Scientist: The surface this binder covers is a stretch of beta strands and neighbouring loops, rich in arginine and lysine, on a bacterial LAGLIDADG homing endonuclease domain-containing protein.

The target sequence is: MNTPPSIGWYLSGFSDGEGSFNVSLRQRPDHKLQWQVVLTFNVAQRDVTNLLLLQEHLQCGRLQRRSDGVHYFVVTNYVEIVEKVFPFFERFPFQSESKTKNFALFKQIAAIVYSGEHLARKGFMRIIELREKLNEGRGRKRKYEKQDVVEDFERILRNQTSDKQKLSA

The starting minibinder, 72 residues long, is: SLEEALAEVYDYAYEQAQEAKADGDSFHDAFYDGLEWYYDKLDEVGADNYTSDEQDQMFDVYFQALDAVYAQ

The predicted pose of the binder on its target:
């Protein structure tokens, strides 16, 4: 999509104020490493107008409406995040210090997942450290605490005789 | 069948949402944390055997289940 600069900066400003980059961890007892990394970008808004515009210019994402009238624009596909969301906000950068920091952290996590490095101890520990910094005012109510995830991941690694088995994201 | 897959995704999402709400999670947090199990459920129901539009319906029922719990 060839986005006119006025529209690009408008959507960047809108997403700076209303957008969220989230990293979630998933525990799977039936998988060898038991932890998967889930990446999302979303915007919630009662007025759907800017969400439709965002969907048009990102060329990805889905719209859902809650019973209370709030609309959610959500990108959950890893490839779409890296290939569509990141280039858009690299061309039209966020202006706030907080969103700029969160976007940079989110991109670092995404890069570790993309390379497969999250399937090894060093990469996974780096993701956990980055996640603790992400959205510092929001992440305090996470279902899986850093210490418990780290301990479980290290337990799994100690029990393995080979690094050949890898979890899919 | 698609209908069975959609029902499986919805029912599981509903149970997970009830647990998240009981834990004090907001809709927003339950939605994002729930994505961790959602993709695994898609693998379990064989989502790769369905079209892109059919997989979109699986996401729709995931969202609908969470909304149903939090609207209570």
């Amino acid at each position: 999509m060839n986005t006119p600069p006025s529209i690009g900066w408008y959507l960047s400003g809108f997403s700076d104020g209303e957008g969220s980059f989230n990293v979630s961890l998933r525990q799977r007892p039936d998988h060898k490493l038991q932890w998967q990394v889930v990446l999302t970008f979303n915007v919630a808004q009662r007025d759907v107008t800017n969400l439709l515009l965002l969907q048009e210019h990102l060329q990805c994402g889905r719209l859902q409406r809650r019973s209370d009238g709030v609309h959610y624009f959500v990108v959950t596909n890893y490839v779409e995040i890296v290939e569509k969301v990141f280039p858009f906000f690299e061309r039209f950068p966020f202006q706030s210090e907080s969103k700029t920091k969160n976007f940079a952290l989110f991109k670092q996590i995404a890069a570790i997942v993309y390379s497969g490095e999250h399937l090894a101890r060093k990469g996974f520990m780096r993701i956990i450290e980055l996640r603790e910094k992400l959205n510092e005012g929001r992440g305090r109510k996470r279902k899986y605490e850093k210490q418990d995830v780290v301990e479980d991941f290290e337990r799994i690694l100690r029990n393995q005789t080979s690094d050949k088995q890898k979890l899919s994201a | 069948s698609l209908e069975e897959a959609l029902a499986e995704v919805y029912d599981y999402a509903y149970e997970q949402a009830q647990e998240a709400k009981a834990d004090g999670d907001s809709f927003h947090d339950a939605f994002y944390d729930g994505l961790e199990w959602y993709y695994d459920k898609l693998d379990e129901v064989g989502a790769d055997n369905y079209t892109s539009d059919e997989q979109d319906q699986m996401f729709d029922v995931y969202f609908q289940a969470l909304d149903a719990v939090y609207a209570q």

How do they meet?

Colleague: The binder lays its second and third helices across the strands. Every structure and every judgement about binding here comes from computational prediction, not measurement. Each step alters the best design so far, which we call the incumbent.

Scientist: What comes of the first step, D29→E with L35→H in helix 2?

Colleague: Predicted binding is about the same, so the starting design stays. The longer E29 trades a salt bridge with target R138 for one with R140, and H35 rests against target T40 as leucine does. Similar contacts appear to replace the old ones.

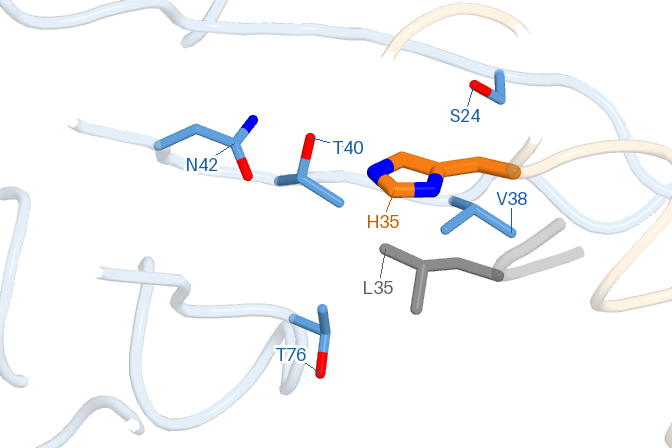
L35→H near target S24, T40 and N42, with the old side chain gray, the new one orange and target residues blue. Each close-up shows one of several predicted models, with close polar atoms joined by dashes; only those that persist from model to model count as bonds in the text.

Scientist: And W37→Y, alone, in the same helix?

Colleague: It is predicted to bind far better and becomes the incumbent. The tryptophan has no lasting contact, whereas tyrosine lies against target K143. Binder E36 gains a hydrogen bond to that lysine's backbone and binder D25 meets target K141, although binder L35 leaves target T40. The smaller ring may let this target loop settle against the binder.

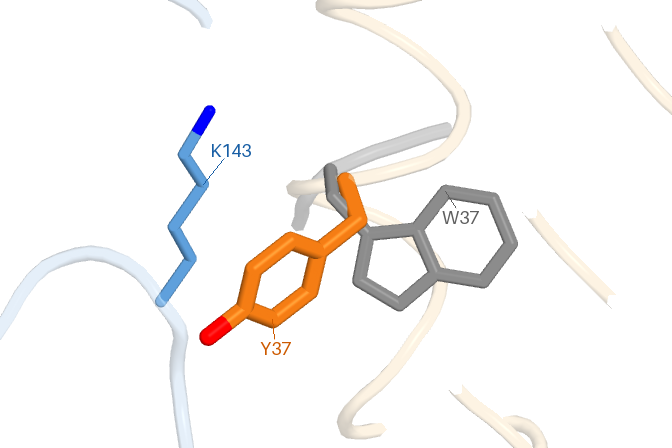
W37→Y beside target K143, with the old binder laid onto the new pose.

Scientist: What about Y39→F, further along helix 2?

Colleague: That is a poorer predicted binder. Either ring touches target S24, R26 and V38, while binder D25 loses its packing against target K141. The hydroxyl seems useful in these partly polar surroundings, but the contacts do not show why.

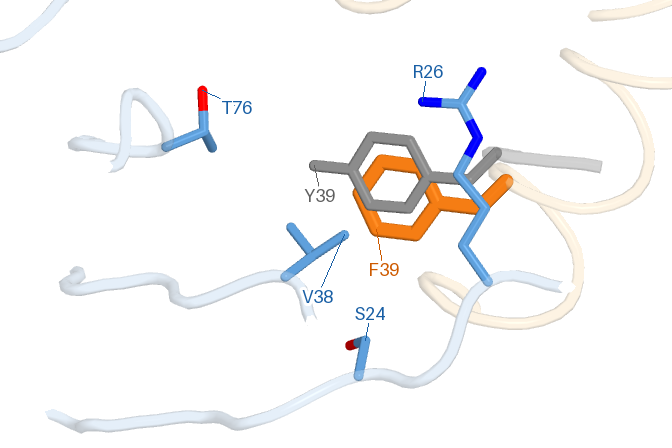
Y39→F among target S24, R26, V38 and T76.

Scientist: Suppose Y39→F comes with D56→N, in helix 3.

Colleague: The pair is predicted to bind worse than the incumbent. F39 keeps the same neighbours, and N56 still touches target R62, but a neutral amide cannot keep aspartate's salt bridge. Since Y39→F is unfavorable alone, the cost of D56→N is unclear.

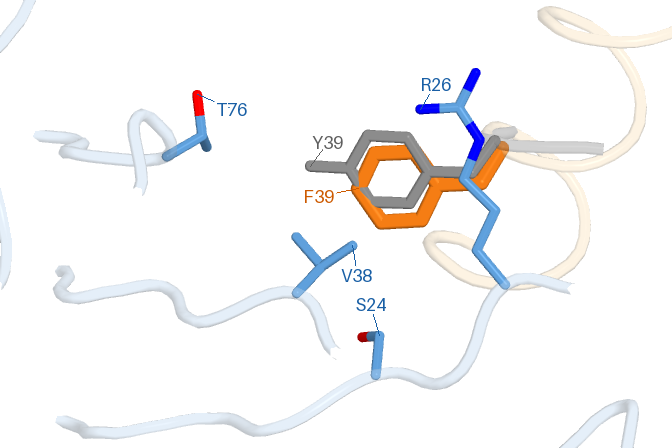
Y39→F with target S24, R26, V38 and T76.

Scientist: How do F27→Y in helix 2 and D56→F fare?

Colleague: They make a far poorer predicted binder. Y27 lies against target R66 and Y72 just as phenylalanine does. F56 touches target R62 without the salt bridge, and binder F31 parts from target V74. The missing charge is a plausible cause, though the added hydroxyl could contribute.

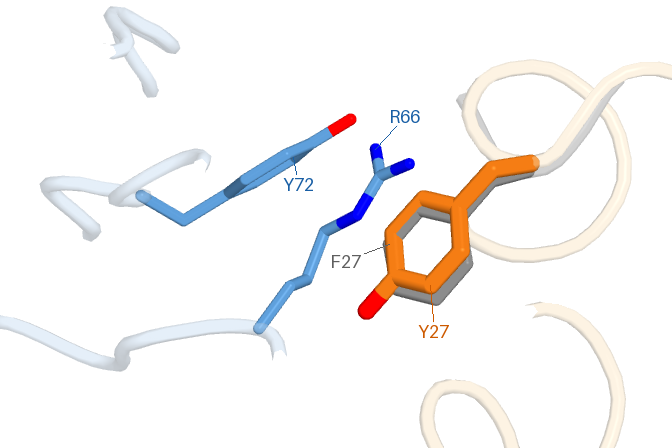
F27→Y beside target R66 and Y72.

Scientist: What happens with D43→A in helix 2 and D60→N in helix 3?

Colleague: The design is predicted to bind far worse. Alanine gives up salt bridges to target R26 and R28 and only grazes that region. N60 keeps the hydrogen bond to target Q64 but loses the bridge to R62. New bridges form from binder D48 and D67, apparently too little to offset these losses and reduced packing elsewhere.

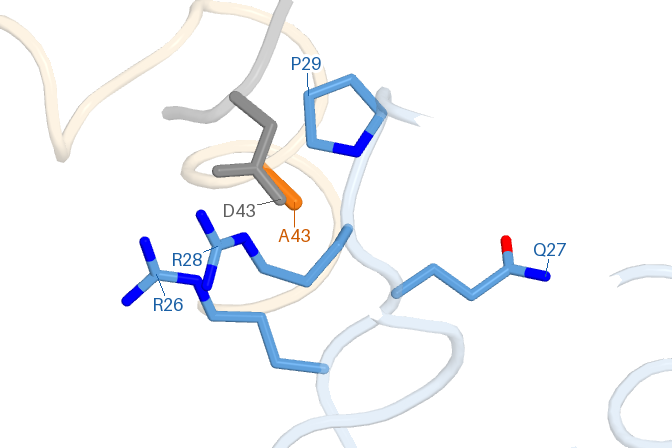
D43→A near target R26, Q27, R28 and P29.

Scientist: And Y39→F together with D56→Y?

Colleague: This too is a far poorer predicted binder. Position 39 keeps its contacts, Y56 meets target R62 with no salt bridge, and binder F31 loses target V74. That loss also accompanies F56, so a bulky ring here may disturb how the helices sit.

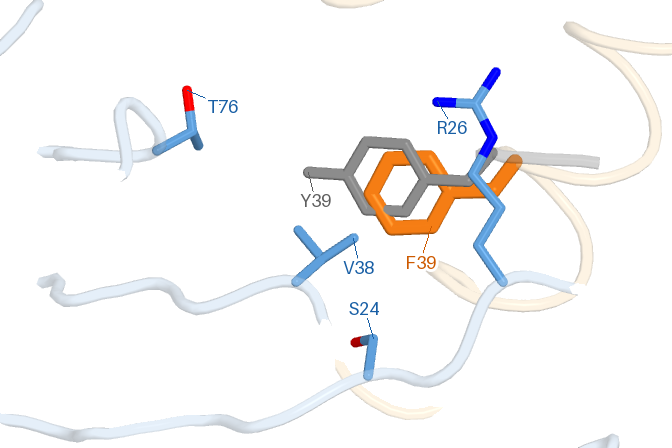
Y39→F alongside target S24, R26, V38 and T76.

Scientist: What does D25→H do, in the loop before helix 2?

Colleague: It leaves predicted binding essentially unchanged, and the incumbent stays. Aspartate forms a salt bridge with target K141, which histidine only brushes. That bridge seems dispensable, perhaps because water competes for such charges.

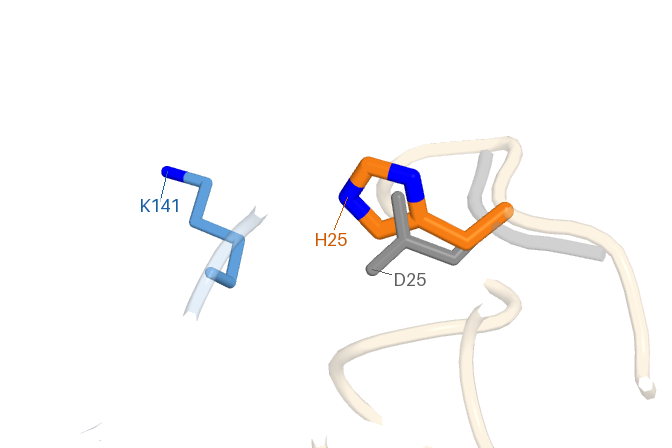
D25→H beside target K141.

Scientist: The next step pairs H28→D with D33→E, both in helix 2.

Colleague: It is predicted to bind worse. D28 gains a hydrogen bond to target Y72, which histidine hardly reaches. But where D33 lies against target R140 and K141 and bonds to the K141 backbone, E33 scarcely meets either. Binder E36 also loses its bond to the target K143 backbone. Glutamate may be too long to fit against this loop.

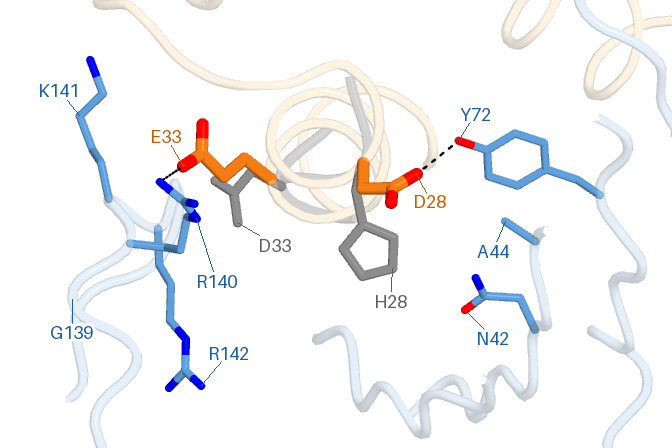
D33→E and H28→D with target N42, Y72, R140 and K141.

Scientist: How about Y32→N in helix 2 with E54→Q in helix 3?

Colleague: That is a better predicted binder, and both substitutions join Y37 in the incumbent. Y32 spreads over target S20, N22, T40, N42 and R140, while N32 keeps just the hydrogen bond to N42. Binder H28 now bonds to target Y72, binder F31 meets target N42, and binder D33 bridges to target R138. A compact amide may let its neighbours approach this polar surface. Position 54 makes no steady contact either way, but its lost charge could matter.

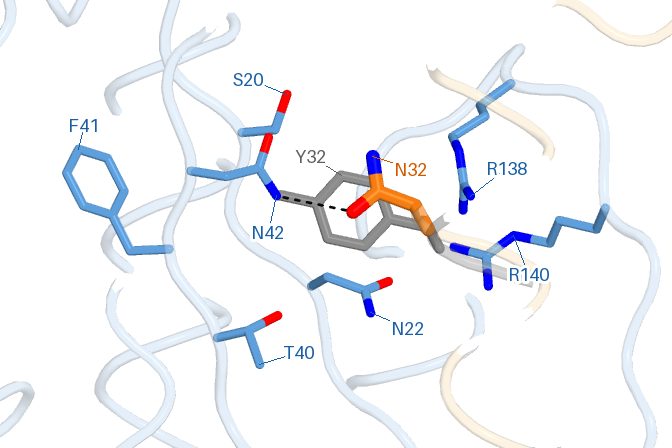
Y32→N among target S20, N22, T40, N42 and R140.

Scientist: What follows from K41→Y and D43→T, both in helix 2?

Colleague: The design is predicted to bind better, so both are carried forward. T43 replaces salt bridges to target R26 and R28 with hydrogen bonds to R26 and the Q27 backbone, and it touches target P29. Threonine's hydroxyl and methyl plausibly suit that mixed patch. Binder N32 and L35 gain contacts with target N22, and the binder E36 backbone bonds to target S24, though binder H28 and Y39 each give up some contact. Position 41 has no steady partner before or after, yet its share cannot be separated.

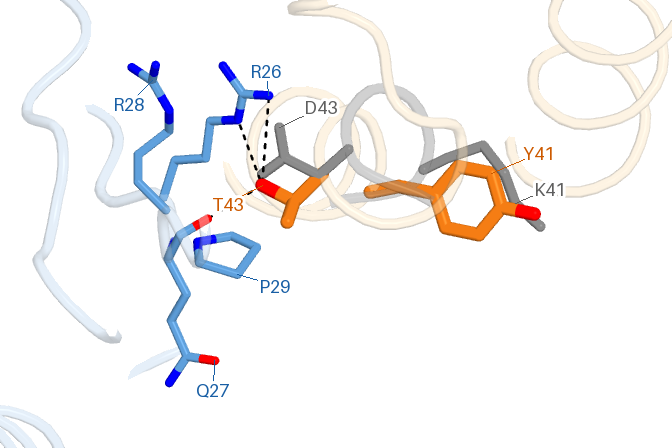
D43→T and K41→Y with target R26, Q27, R28 and P29.

Scientist: What if N32→D is combined with the reversal Y37→W?

Colleague: The result is a far poorer predicted binder. D32 still bonds to target N42 and adds S20, but leaves R140. W37 touches target R142 and K143, as tyrosine does, plus K141, while the binder E36 backbone loses target S24. These contacts hardly explain so large a drop, although it agrees with the earlier preference for Y37.

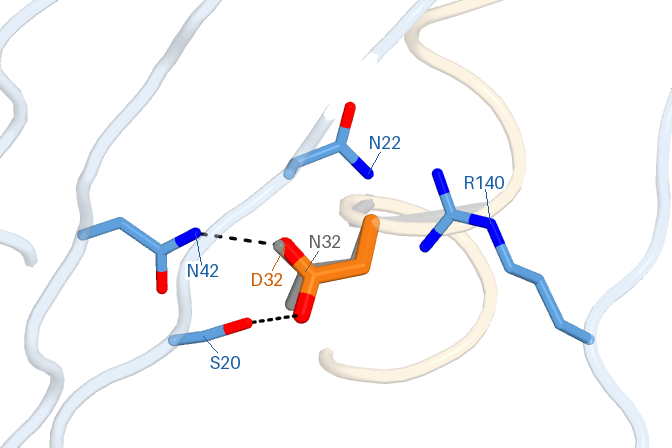
N32→D among target S20, N22, N42 and R140.

Scientist: And H28→W with E36→Y, in helix 2?

Colleague: They are predicted to bind far worse. E36 forms a salt bridge with target R131 and hydrogen bonds to the backbone of target L25, K143 and Y144. Tyrosine abandons that network for target R26 and the Q36 to V38 stretch. W28 stays against target Y72 but loses histidine's hydrogen bond. Losing the carboxylate probably matters most, though neither substitution is tested alone.

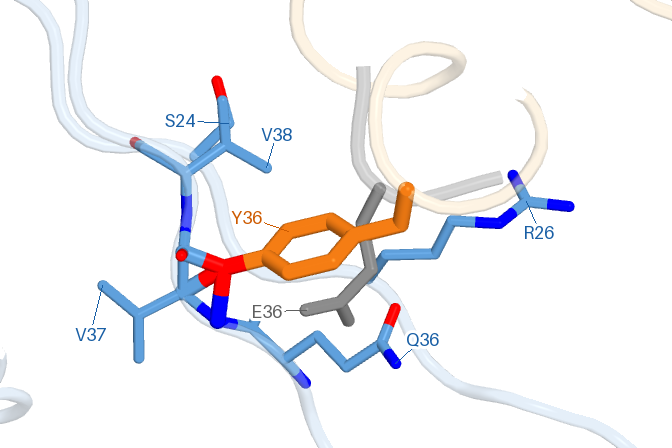
E36→Y near target R26, Q36, V37 and V38, with the old binder laid onto the new pose.

Scientist: Where does Y39→T with D67→Q, in helix 3, lead?

Colleague: To a far poorer predicted binder. T39 touches target S24, R26 and V38, but lacks tyrosine's contact with target T40 and its backbone hydrogen bond to R26. Q67 keeps the bond to the target S67 backbone but loses the one to its side chain. Either change could be responsible.

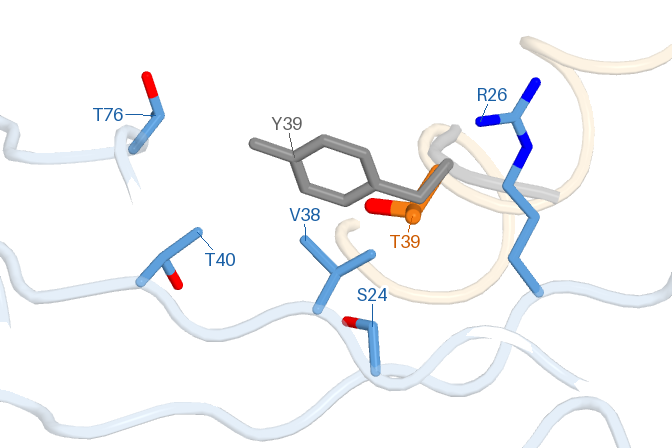
Y39→T among target S24, R26, V38 and T40.

Scientist: What about D33→E alongside Y39→L?

Colleague: This design is predicted to bind far worse. Neither new residue holds a steady contact, so position 33 loses target R140 and K141, and position 39 loses target R26, V38 and T40. Binder F31 and E36 shed contacts too, suggesting that much of helix 2 loosens.

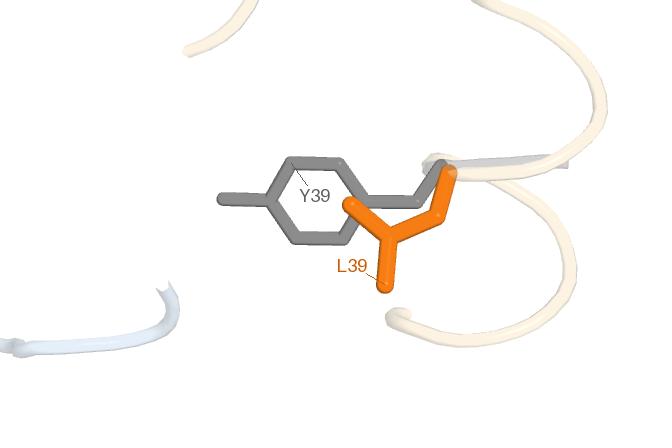
Y39→L, with the old binder laid onto the new pose and no target residue close enough to draw.

Scientist: And D33→E with F59→L, in helix 3?

Colleague: Again it is a far poorer predicted binder. E33 only skims target R140, and binder D29 loses its salt bridge there. L59 barely reaches target V74 and T76, which phenylalanine covers. Glutamate at 33 loses contact each time it appears, so charge alone seems insufficient, though it always comes with another substitution.

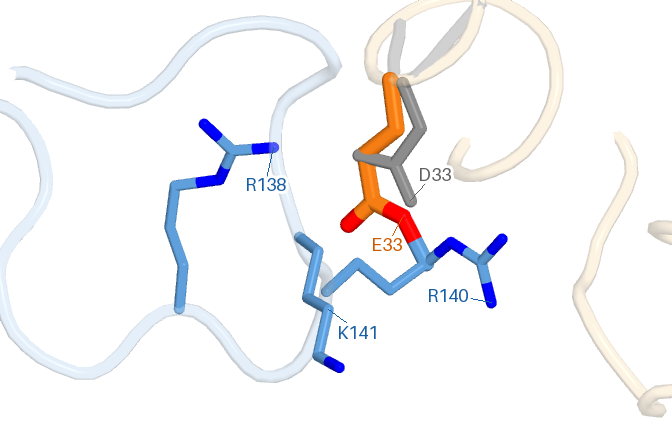
D33→E near target R138, R140 and K141.

Scientist: How does this incumbent take Y39→F with D56→F?

Colleague: It is predicted to bind worse with them. F39 keeps tyrosine's contacts and adds target T76. F56 stays against target R62 but loses the salt bridge and backbone hydrogen bond, and binder D23 loses its bridge to target K141. Extra nonpolar contact apparently does not repay the polar losses.

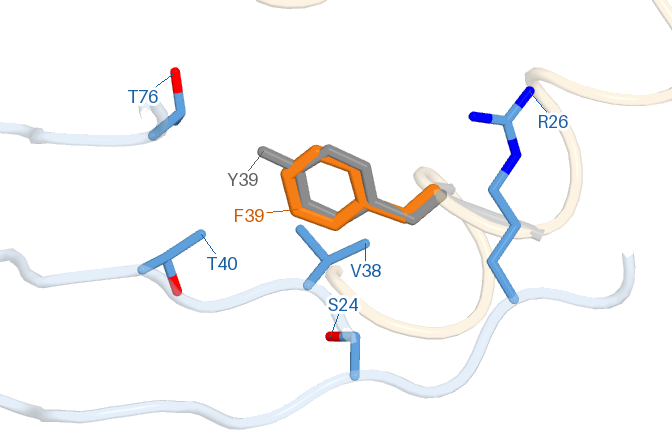
Y39→F among target R26, V38, T40 and T76.

Scientist: What of L35→V in helix 2 and D60→V in helix 3?

Colleague: They give a far poorer predicted binder. V35 only grazes target N22, where leucine makes contact. V60 loses the salt bridge to target R62 and the hydrogen bond to Q64, and binder D23 and D33 lose bridges too. Valine is short, nonpolar and less comfortable in helices, any of which may contribute.

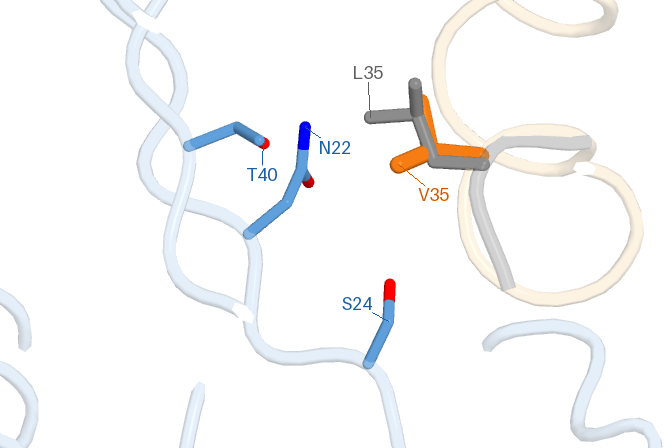
L35→V near target N22, S24 and T40.

Scientist: Which design is best overall?

Colleague: The one carrying Y32→N, W37→Y, K41→Y, D43→T and E54→Q. It is predicted to bind far better than the start, with a confidently modelled interface.

Its sequence is: SLEEALAEVYDYAYEQAQEAKADGDSFHDAFNDGLEYYYDYLTEVGADNYTSDQQDQMFDVYFQALDAVYAQ

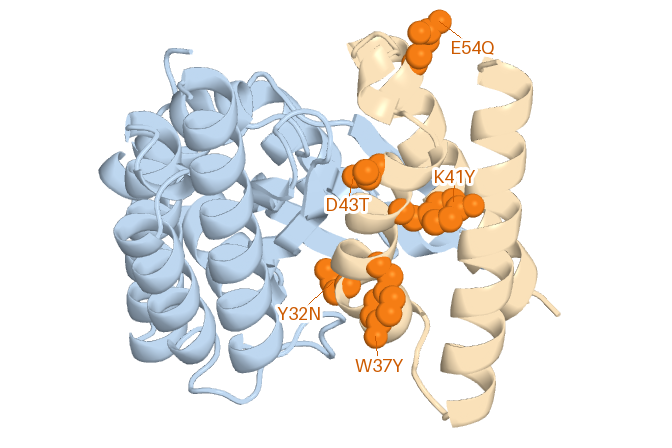
The whole final complex, with the target pale blue, the binder pale orange and side chains that differ from the start as orange spheres.

Scientist: So what does this target want from a binder?

Colleague: The predictions favor acids of suitable length facing its basic residues: binder D33 at target R140 and K141, binder E36 reaching target R131 and nearby backbone, and binder D56 and D60 at target R62. Binder D67 bonds to target S67, and binder D40 and D48 add salt bridges whose importance is untested.

They also favor aromatic rings at binder positions 27, 31, 59 and 63 over the strands, though that rests mostly on modelled contacts. Tyrosine is preferred to tryptophan at binder 37 and to phenylalanine at 39, each shown by a lone substitution. Small, neutral, polar residues look suitable at binder 32 and 43, on evidence from paired substitutions, while positions 25 and 29 tolerate the changes tried.

The predictions disfavor designs that lengthen binder D33, replace the acids at 36, 56, 60 or 67, or shrink L35, Y39 or F59, with the caution that these changes all come in pairs.